How does a binder grip a surface where a few oily side chains lie among many charged ones? It has to cover the hydrophobic groups while leaving each nearby charge either a partner or access to water. That is the problem posed by this site on a thioredoxin family protein from Bacillaceae.

The target sequence, which may be one domain of the protein, is: MNDKKSIIYFYTKNNCKLCEDVKQLLQILQMDYQFTIVEQNIYKNDTLLEKYFLHIPVVKAGDMEISAEEISFATLEQFLQEHLT

The starting design is a minibinder of 74 residues: QSEKEAMLIKLKRKKKKLKKKLRKVLKKYMRLKKKKKNNNDDVEVDIKEVKEEMEKLDQQLEEIMIMIKAVEDD

This is the structural model for those sequences.
Amino acid sequence: MNDKKSIIYFYTKNNCKLCEDVKQLLQILQMDYQFTIVEQNIYKNDTLLEKYFLHIPVVKAGDMEISAEEISFATLEQFLQEHLT
Amino acid sequence: QSEKEAMLIKLKRKKKKLKKKLRKVLKKYMRLKKKKKNNNDDVEVDIKEVKEEMEKLDQQLEEIMIMIKAVEDD
């Protein structure tokens, strides 16, 4: 039983086109990779807002992060492969 | 072509300047939220005004980032 799927945190905000694009990429990648997306709106937590405001969208797996400047489908897939292996 | 490369340089320069301004506004916002936690009432209007400025600048930053990605992907 695989109750402990890998958790991928997705840091986002309202009214964010780039965030919607990355969410769609993550959903496409879920067709080939096993992970759970935990979406967190940074405006609901001051620590998250201060840390991520200038970098969102941010995808985090364990201790590794990939942010808006770096994300494409290819880089996001590679990022996930490195974590989910 | 070289016109697209010149556009990217201009957009990335605007992005850098806008990120710098946003850092300052974010620091002000965080400072005001700490004051509210410690002092209650006096800063609520200031927090709303700074948050509105922060959100306005952030929307401008996102538009620039979308333009950069569109030019790079083409």

All structures and effects described here are a model's predictions, plausible but untested by experiment.

The binder meets the site with two helices. The first lies against the target's Leu49, Phe53 and Leu54 and forms salt bridges to its Asp46 and Glu69. The second runs past the target's Tyr43 and Lys13 to its Cys16, Lys17 and Leu18. Each step makes one swap in the binder and compares it with the reference, meaning the best design so far.

The first step puts alanine in place of Glu62, a second-helix residue that rests against the target's Cys16, Lys17 and Leu18 and hydrogen bonds to the backbone of the latter two. The result is a far poorer predicted binder, and the model cannot place it reliably on the target. A carboxylate can accept hydrogen bonds from exposed backbone amides, whereas a methyl group cannot, so alanine probably removes an anchor.

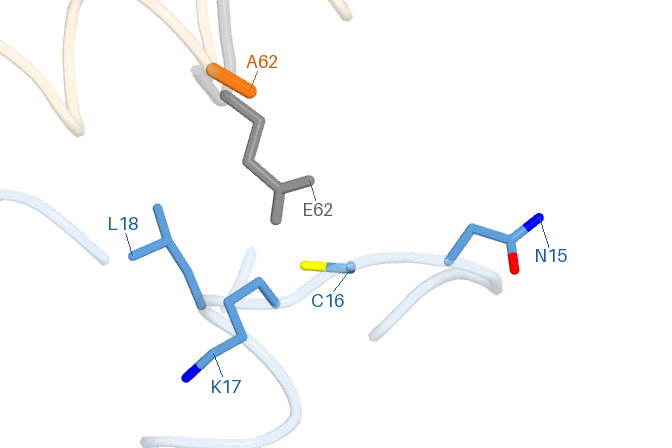
Alanine (orange) in place of the binder's Glu62 (gray), with the target's Asn15, Cys16, Lys17 and Leu18 in blue. Only one of the repeated predictions is pictured each time, with dashes for its possible hydrogen bonds; only those that persist from model to model count as bonds in the text.

Next comes tryptophan in place of Glu62, facing the same stretch of target backbone. The modelled interaction gets much weaker, again without a dependable binding geometry. Bulk seems to be no substitute for an acceptor of hydrogen bonds here.

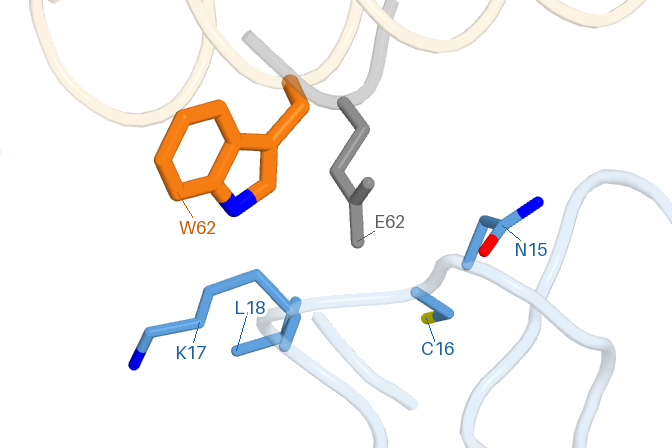
Tryptophan in place of the binder's Glu62, beside target residues Asn15 to Leu18.

On the first helix, methionine goes in place of Leu22, which touches the target's Phe53 and Leu54. This design is a better predicted binder and becomes the reference. Methionine touches the same pair, but contacts shift around it: the binder's Leu26 reaches target Glu50, and its Tyr29 meets target Asp46 and hydrogen bonds to it. Meanwhile, the binder's Met30, Met54 and Met65 lose touch with the target's Leu49, Tyr43 and Leu18, respectively. A flexible, unbranched side chain may let the helix settle more comfortably over the hydrophobic patch.

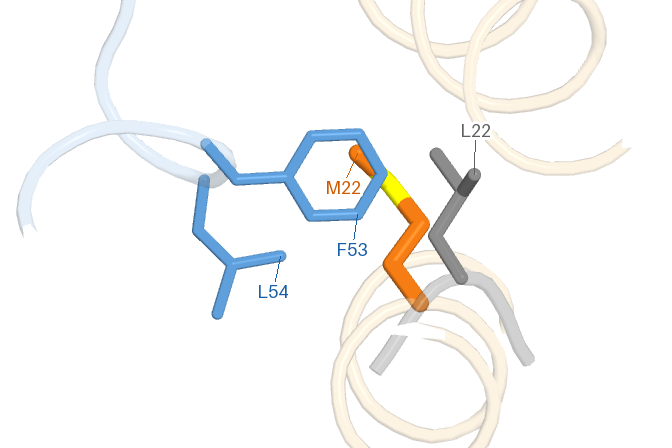
Methionine in place of the binder's Leu22, with the target's Phe53 and Leu54.

With Met22 carried forward, the next swap is asparagine in place of Asp41, a second-helix residue with no lasting target contact. It is predicted to be neutral and is not kept. Asparagine also stays clear of the target, which probably explains why the charge matters little.

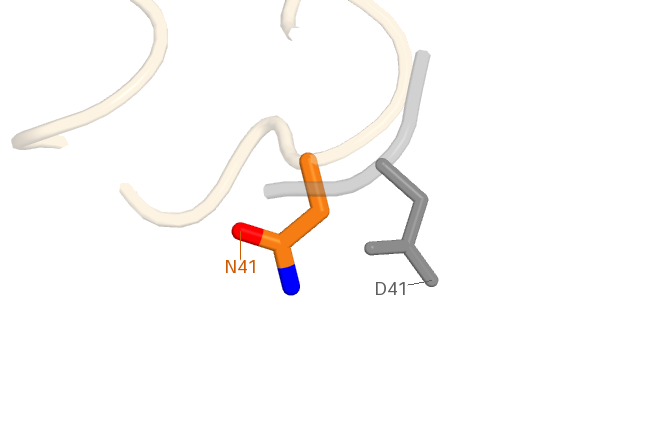
Asparagine in place of the binder's Asp41, with no target residue near enough to draw.

The binder's Lys51 leans on the target's Tyr43 and hydrogen bonds to its backbone. With arginine in place of Lys51, the modelled interaction is about as strong as before, and lysine stays. Arginine makes both of the same contacts, although the binder's Lys33 stops packing against target Asp46. Either long, positively charged side chain appears able to do this job.

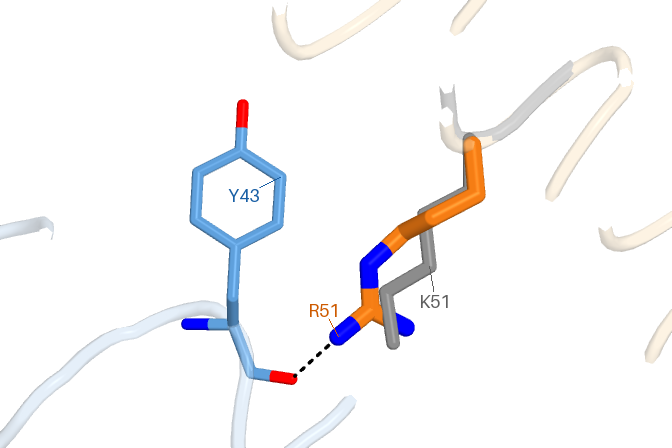
Arginine in place of the binder's Lys51, next to the target's Tyr43.

The following step puts tyrosine in place of Lys15, which forms a salt bridge from the first helix to the target's Glu69. This is predicted to be strongly deleterious. The ring lies against Glu69 without pairing with its charge. Elsewhere, the binder gains contacts with the target's Leu18 and Ile71 but loses packing on target Asp46 and the hydrogen bond to the backbone of target Tyr43. This swap alone cannot tell us whether the missing charge or the added ring is responsible.

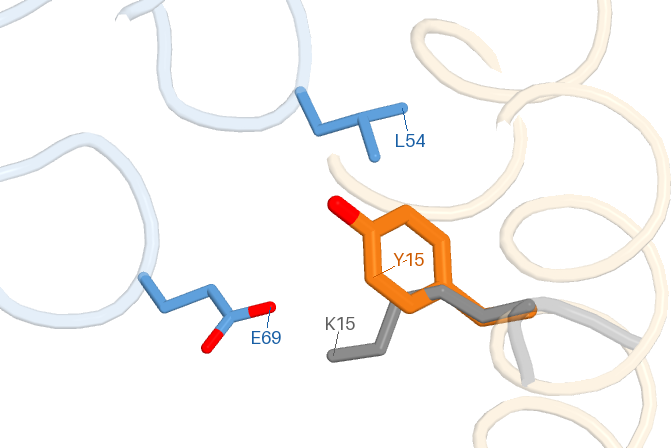
Tyrosine in place of the binder's Lys15, with the target's Leu54 and Glu69.

Farther along that helix, histidine goes in place of Leu26, which sits against the target's Glu50 and Phe53. The design is a much poorer predicted binder. Histidine keeps both neighbours and even adds a hydrogen bond to the Glu50 backbone, but the binder's Lys51 leaves target Tyr43 for target Asp46 and Leu49, and its Tyr29 shifts its packing from target Asp46 to Glu50. A polar ring probably fits this spot badly enough to outweigh the new bond.

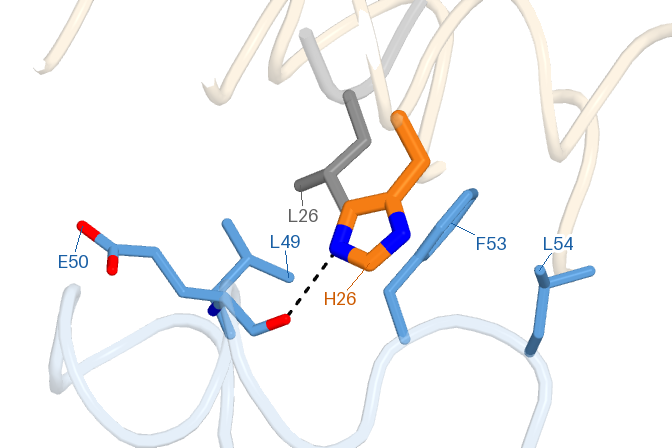
Histidine in place of the binder's Leu26, among the target's Leu49, Glu50, Phe53 and Leu54.

Alanine in place of Leu26 brings a smaller group to the same target residues, Glu50 and Phe53. The modelled interaction gets far weaker, and no trustworthy arrangement of the complex emerges. Alanine favors helices, so the likelier cause is the loss of leucine's hydrophobic surface.

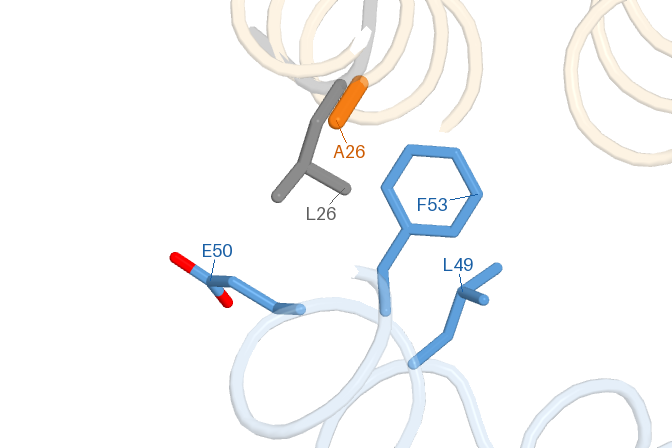
Alanine in place of the binder's Leu26, facing the target's Leu49, Glu50 and Phe53.

On the second helix, the reference's Met65 touches the target's Ala68 and Glu69. Tryptophan in place of Met65 is predicted to be highly deleterious. It contacts the target's Leu18 and Glu69, while the neighbouring binder residue Ile66 loses its hold on Leu18. The large, rigid ring may take up room that its neighbour needs.

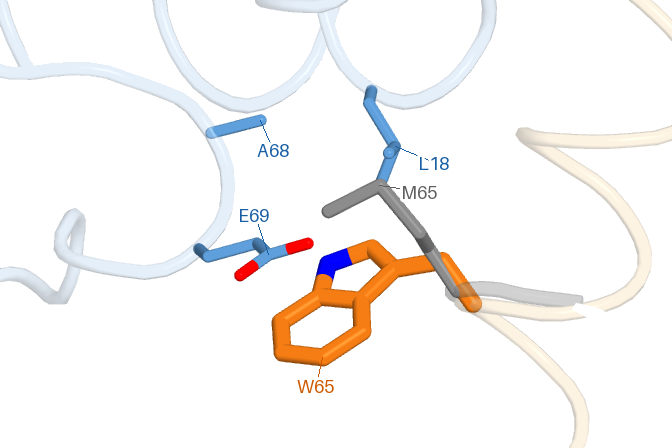
Tryptophan in place of the binder's Met65, with the target's Leu18, Ala68 and Glu69.

Now proline goes in place of Lys15, the salt-bridge partner of target Glu69. The swap is predicted to be neutral, so the reference stands. Proline makes no persistent target contact. The binder's Lys19 gains contact with target Leu54 and its Lys69 bonds to the backbone of target Ile71, while its Glu62 loses packing against target Lys17. The salt bridge from position 15 thus looks dispensable, which points to the ring as the trouble with tyrosine. The contacts do not explain why proline, usually disruptive in a helix, is tolerated.

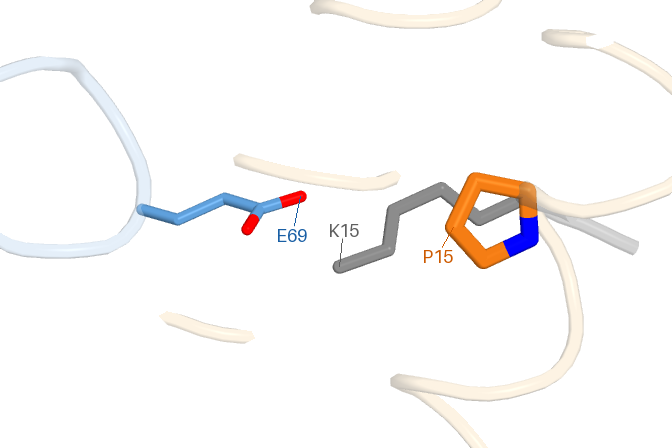
Proline in place of the binder's Lys15, near the target's Glu69.

In the current reference, the binder's Glu62 forms a salt bridge with target Lys13 as well as holding target residues Cys16 to Leu18. Arginine in place of Glu62 gives a far poorer predicted binder. It abandons all those partners, instead touching the target's Ile56 and bonding to its backbone, and the binder also loses hydrogen bonds to target Tyr43. Backbone amides beside a lysine suit a negative charge, and the lack of one plausibly accounts for alanine, tryptophan and arginine alike.

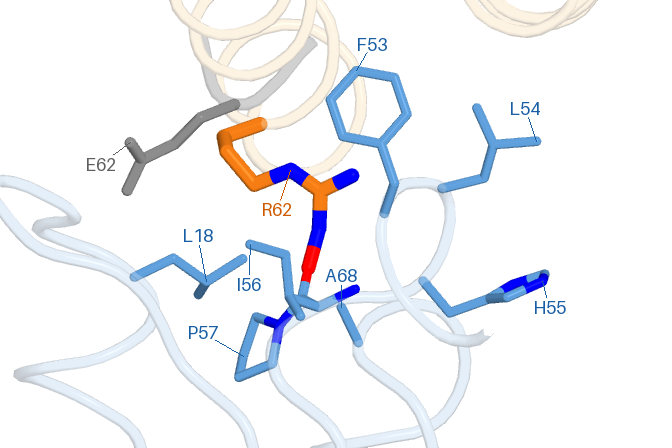
Arginine in place of the binder's Glu62, with target residues including Leu18, His55, Ile56 and Pro57.

Isoleucine in place of Leu26 changes only the branching of the side chain that meets the target's Glu50 and Phe53. The modelled interaction gets much weaker. Isoleucine touches both and adds target Leu49, but the binder's Lys33 loses packing on target Asp46 and its Lys51 loses the hydrogen bond to target Tyr43. Branching close to the backbone may alter how the helix seats. Taken with histidine and alanine, this suggests that shape matters here along with hydrophobicity.

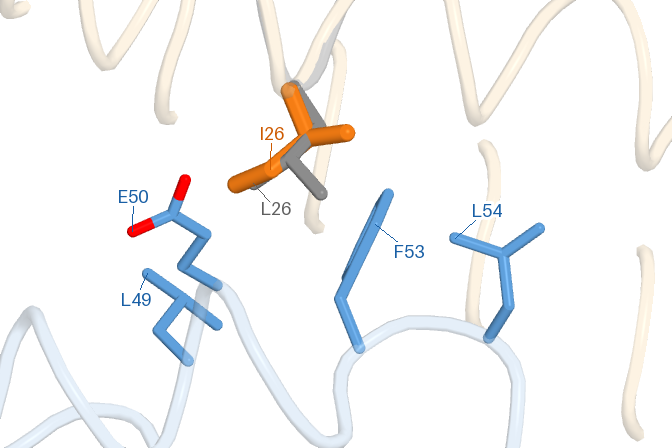
Isoleucine in place of the binder's Leu26, with the target's Leu49, Glu50, Phe53 and Leu54.

One helical turn onward, glutamine goes in place of Met30, which rests on the target's Glu50. This swap is predicted to be deleterious. Glutamine keeps that contact, while the binder's Tyr29 moves its packing from target Asp46 to Glu50. Since the two side chains are similar in length, the penalty may come from partly shielding a polar amide from water.

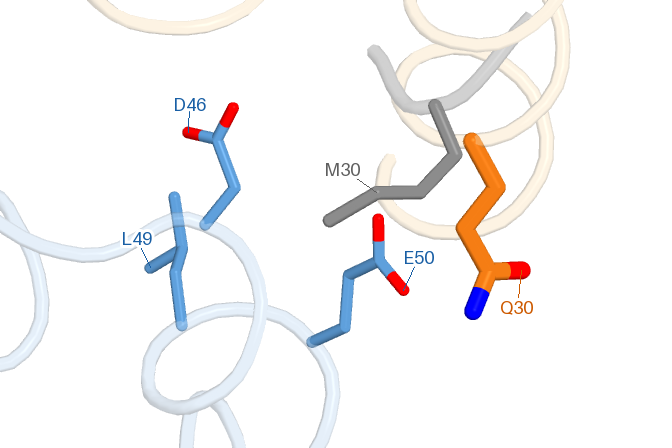
Glutamine in place of the binder's Met30, beside the target's Asp46, Leu49 and Glu50.

The next swap is glycine in place of Asp42, which has no stable partner on the target. Predicted binding hardly changes, and aspartate is retained. Glycine finds no partner either, and any added flexibility is presumably too far from the interface to matter.

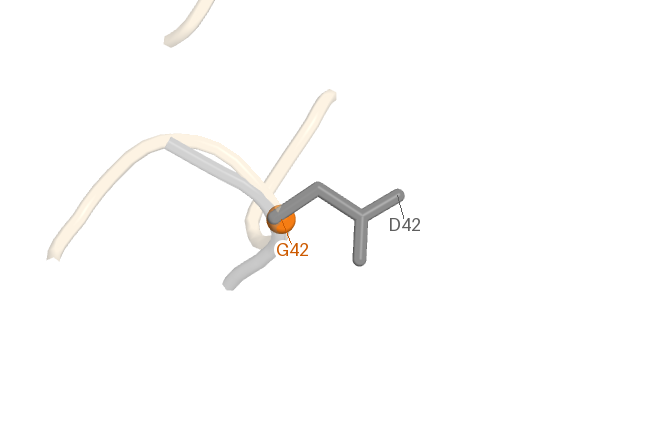
Glycine in place of the binder's Asp42, with no target residue within drawing range.

Leucine then goes in place of Met65, the residue lying against the target's Ala68 and Glu69. The modelled interaction gets stronger, and this design, carrying both Met22 and Leu65, becomes the reference. Leucine touches the target's Leu18 and Glu69. In addition, the binder's Lys15 and Lys19 gain packing against target Glu69 and Leu54, respectively, and its Lys69 bonds to the backbone of target Ile71. Tryptophan reaches the same two target residues, so the benefit probably lies in leucine's compact fit, which lets the binder's Ile66 stay on target Leu18.

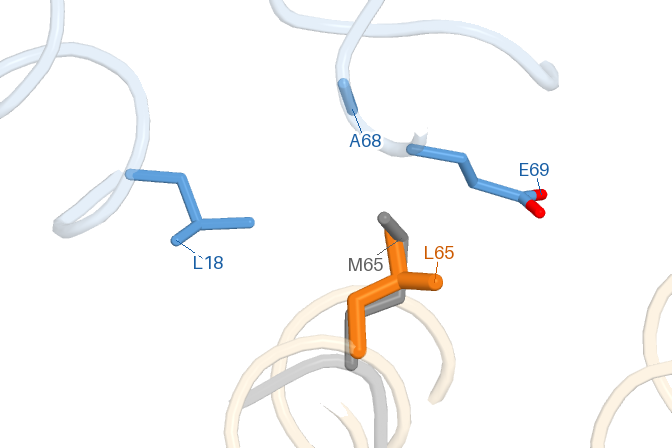
Leucine in place of the binder's Met65, with the target's Leu18, Ala68 and Glu69.

Next door, tyrosine goes in place of Ile66, which covers the target's Lys17 and Leu18. The result is a poorer predicted binder than the new reference. Tyrosine retains both contacts and the binder's Lys69 gains one with target Leu18, so the contacts offer no clear explanation. A smaller aliphatic group may simply fit better.

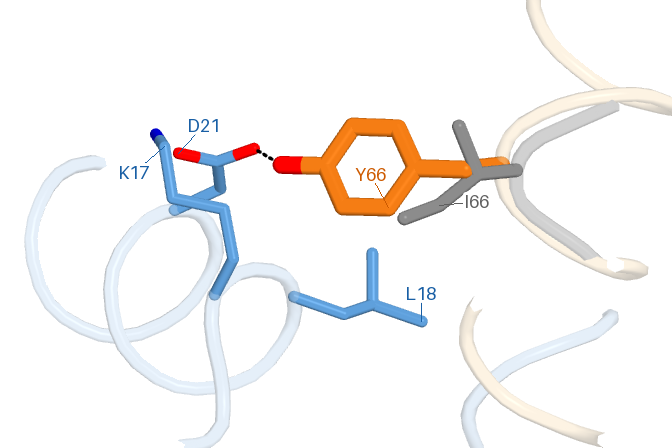
Tyrosine in place of the binder's Ile66, near the target's Lys17, Leu18 and Asp21.

At the binder's C-terminus, glutamine goes in place of Asp74, a loop residue that does not consistently touch the target. The swap is predicted to be neutral and is left behind. Glutamine is likewise unengaged, as expected for a position outside the interface.

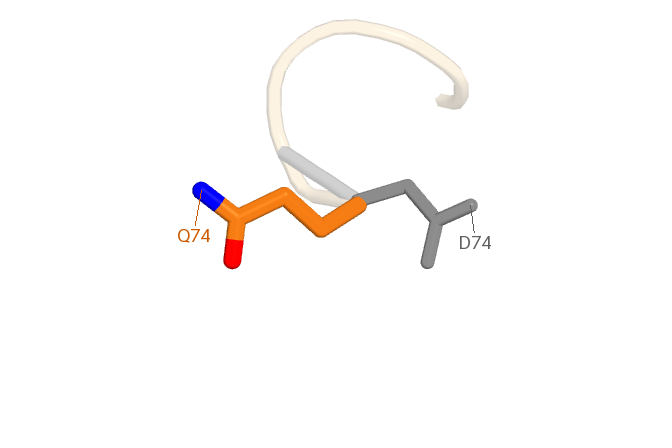
Glutamine in place of the binder's Asp74, with no target residue close enough to show.

Phenylalanine in place of Met30 changes the first-helix side chain resting on target Glu50. The design is neither a better nor a poorer predicted binder, so methionine remains. The ring touches the target's Asp46 as well as Glu50, while the binder's Lys19 loses contact with target Leu54. Set beside glutamine, this suggests that position 30 prefers a nonpolar side chain but allows some freedom of shape.

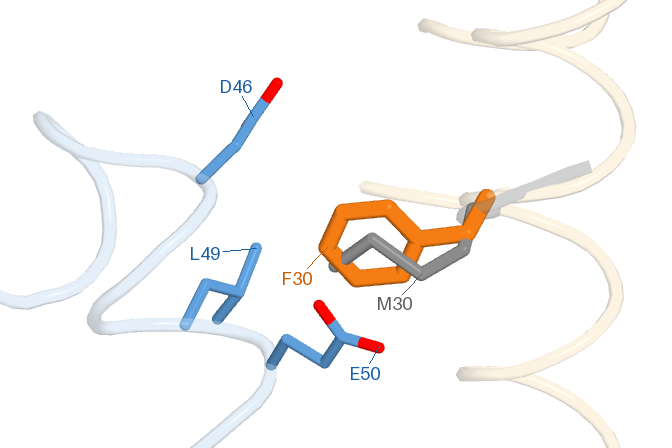
Phenylalanine in place of the binder's Met30, with the target's Asp46, Leu49 and Glu50.

The best design overall has methionine in place of Leu22 and leucine in place of Met65, and it is a far better predicted binder than the starting design. Its sequence is: QSEKEAMLIKLKRKKKKLKKKMRKVLKKYMRLKKKKKNNNDDVEVDIKEVKEEMEKLDQQLEEILIMIKAVEDD

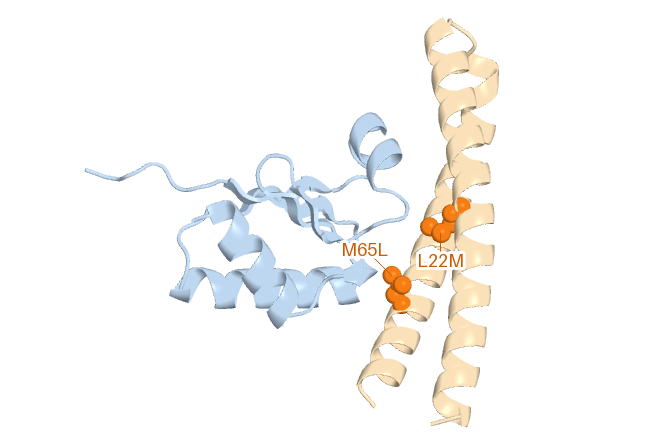
The whole final complex, with the target in pale blue, the binder in pale orange and the changed side chains, Met22 and Leu65, as orange spheres.

Against this target, the predictions favor an acidic anchor combined with closely fitted hydrophobic side chains. The anchor is the binder's Glu62, which bonds to the backbone of the target's Lys17 and Leu18 and pairs with its Lys13. Over the target's Phe53 and Leu54, the favored binder residues are a flexible methionine at 22 and specifically leucine at 26, with methionine or phenylalanine farther along at 30. Around the target's Leu18, they are the compact aliphatic residues Leu65 and Ile66.

Polar contacts surround these positions in the model. The binder's Tyr29 and Lys33 engage target Asp46, its Asp58 engages target Lys13 and Tyr43, and its Lys19 pairs with target Glu69, though no swap tests these residues directly. Lysine and arginine serve about equally at binder position 51, the salt bridge from position 15 appears optional, and the swaps at 41, 42 and 74, away from the interface, make little difference. The predictions argue against removing the carboxylate at 62, shrinking, rebranching or adding polarity to the leucine at 26, placing a polar amide at 30, or introducing large aromatic rings at 15, 65 or 66, even when such a swap creates new contacts.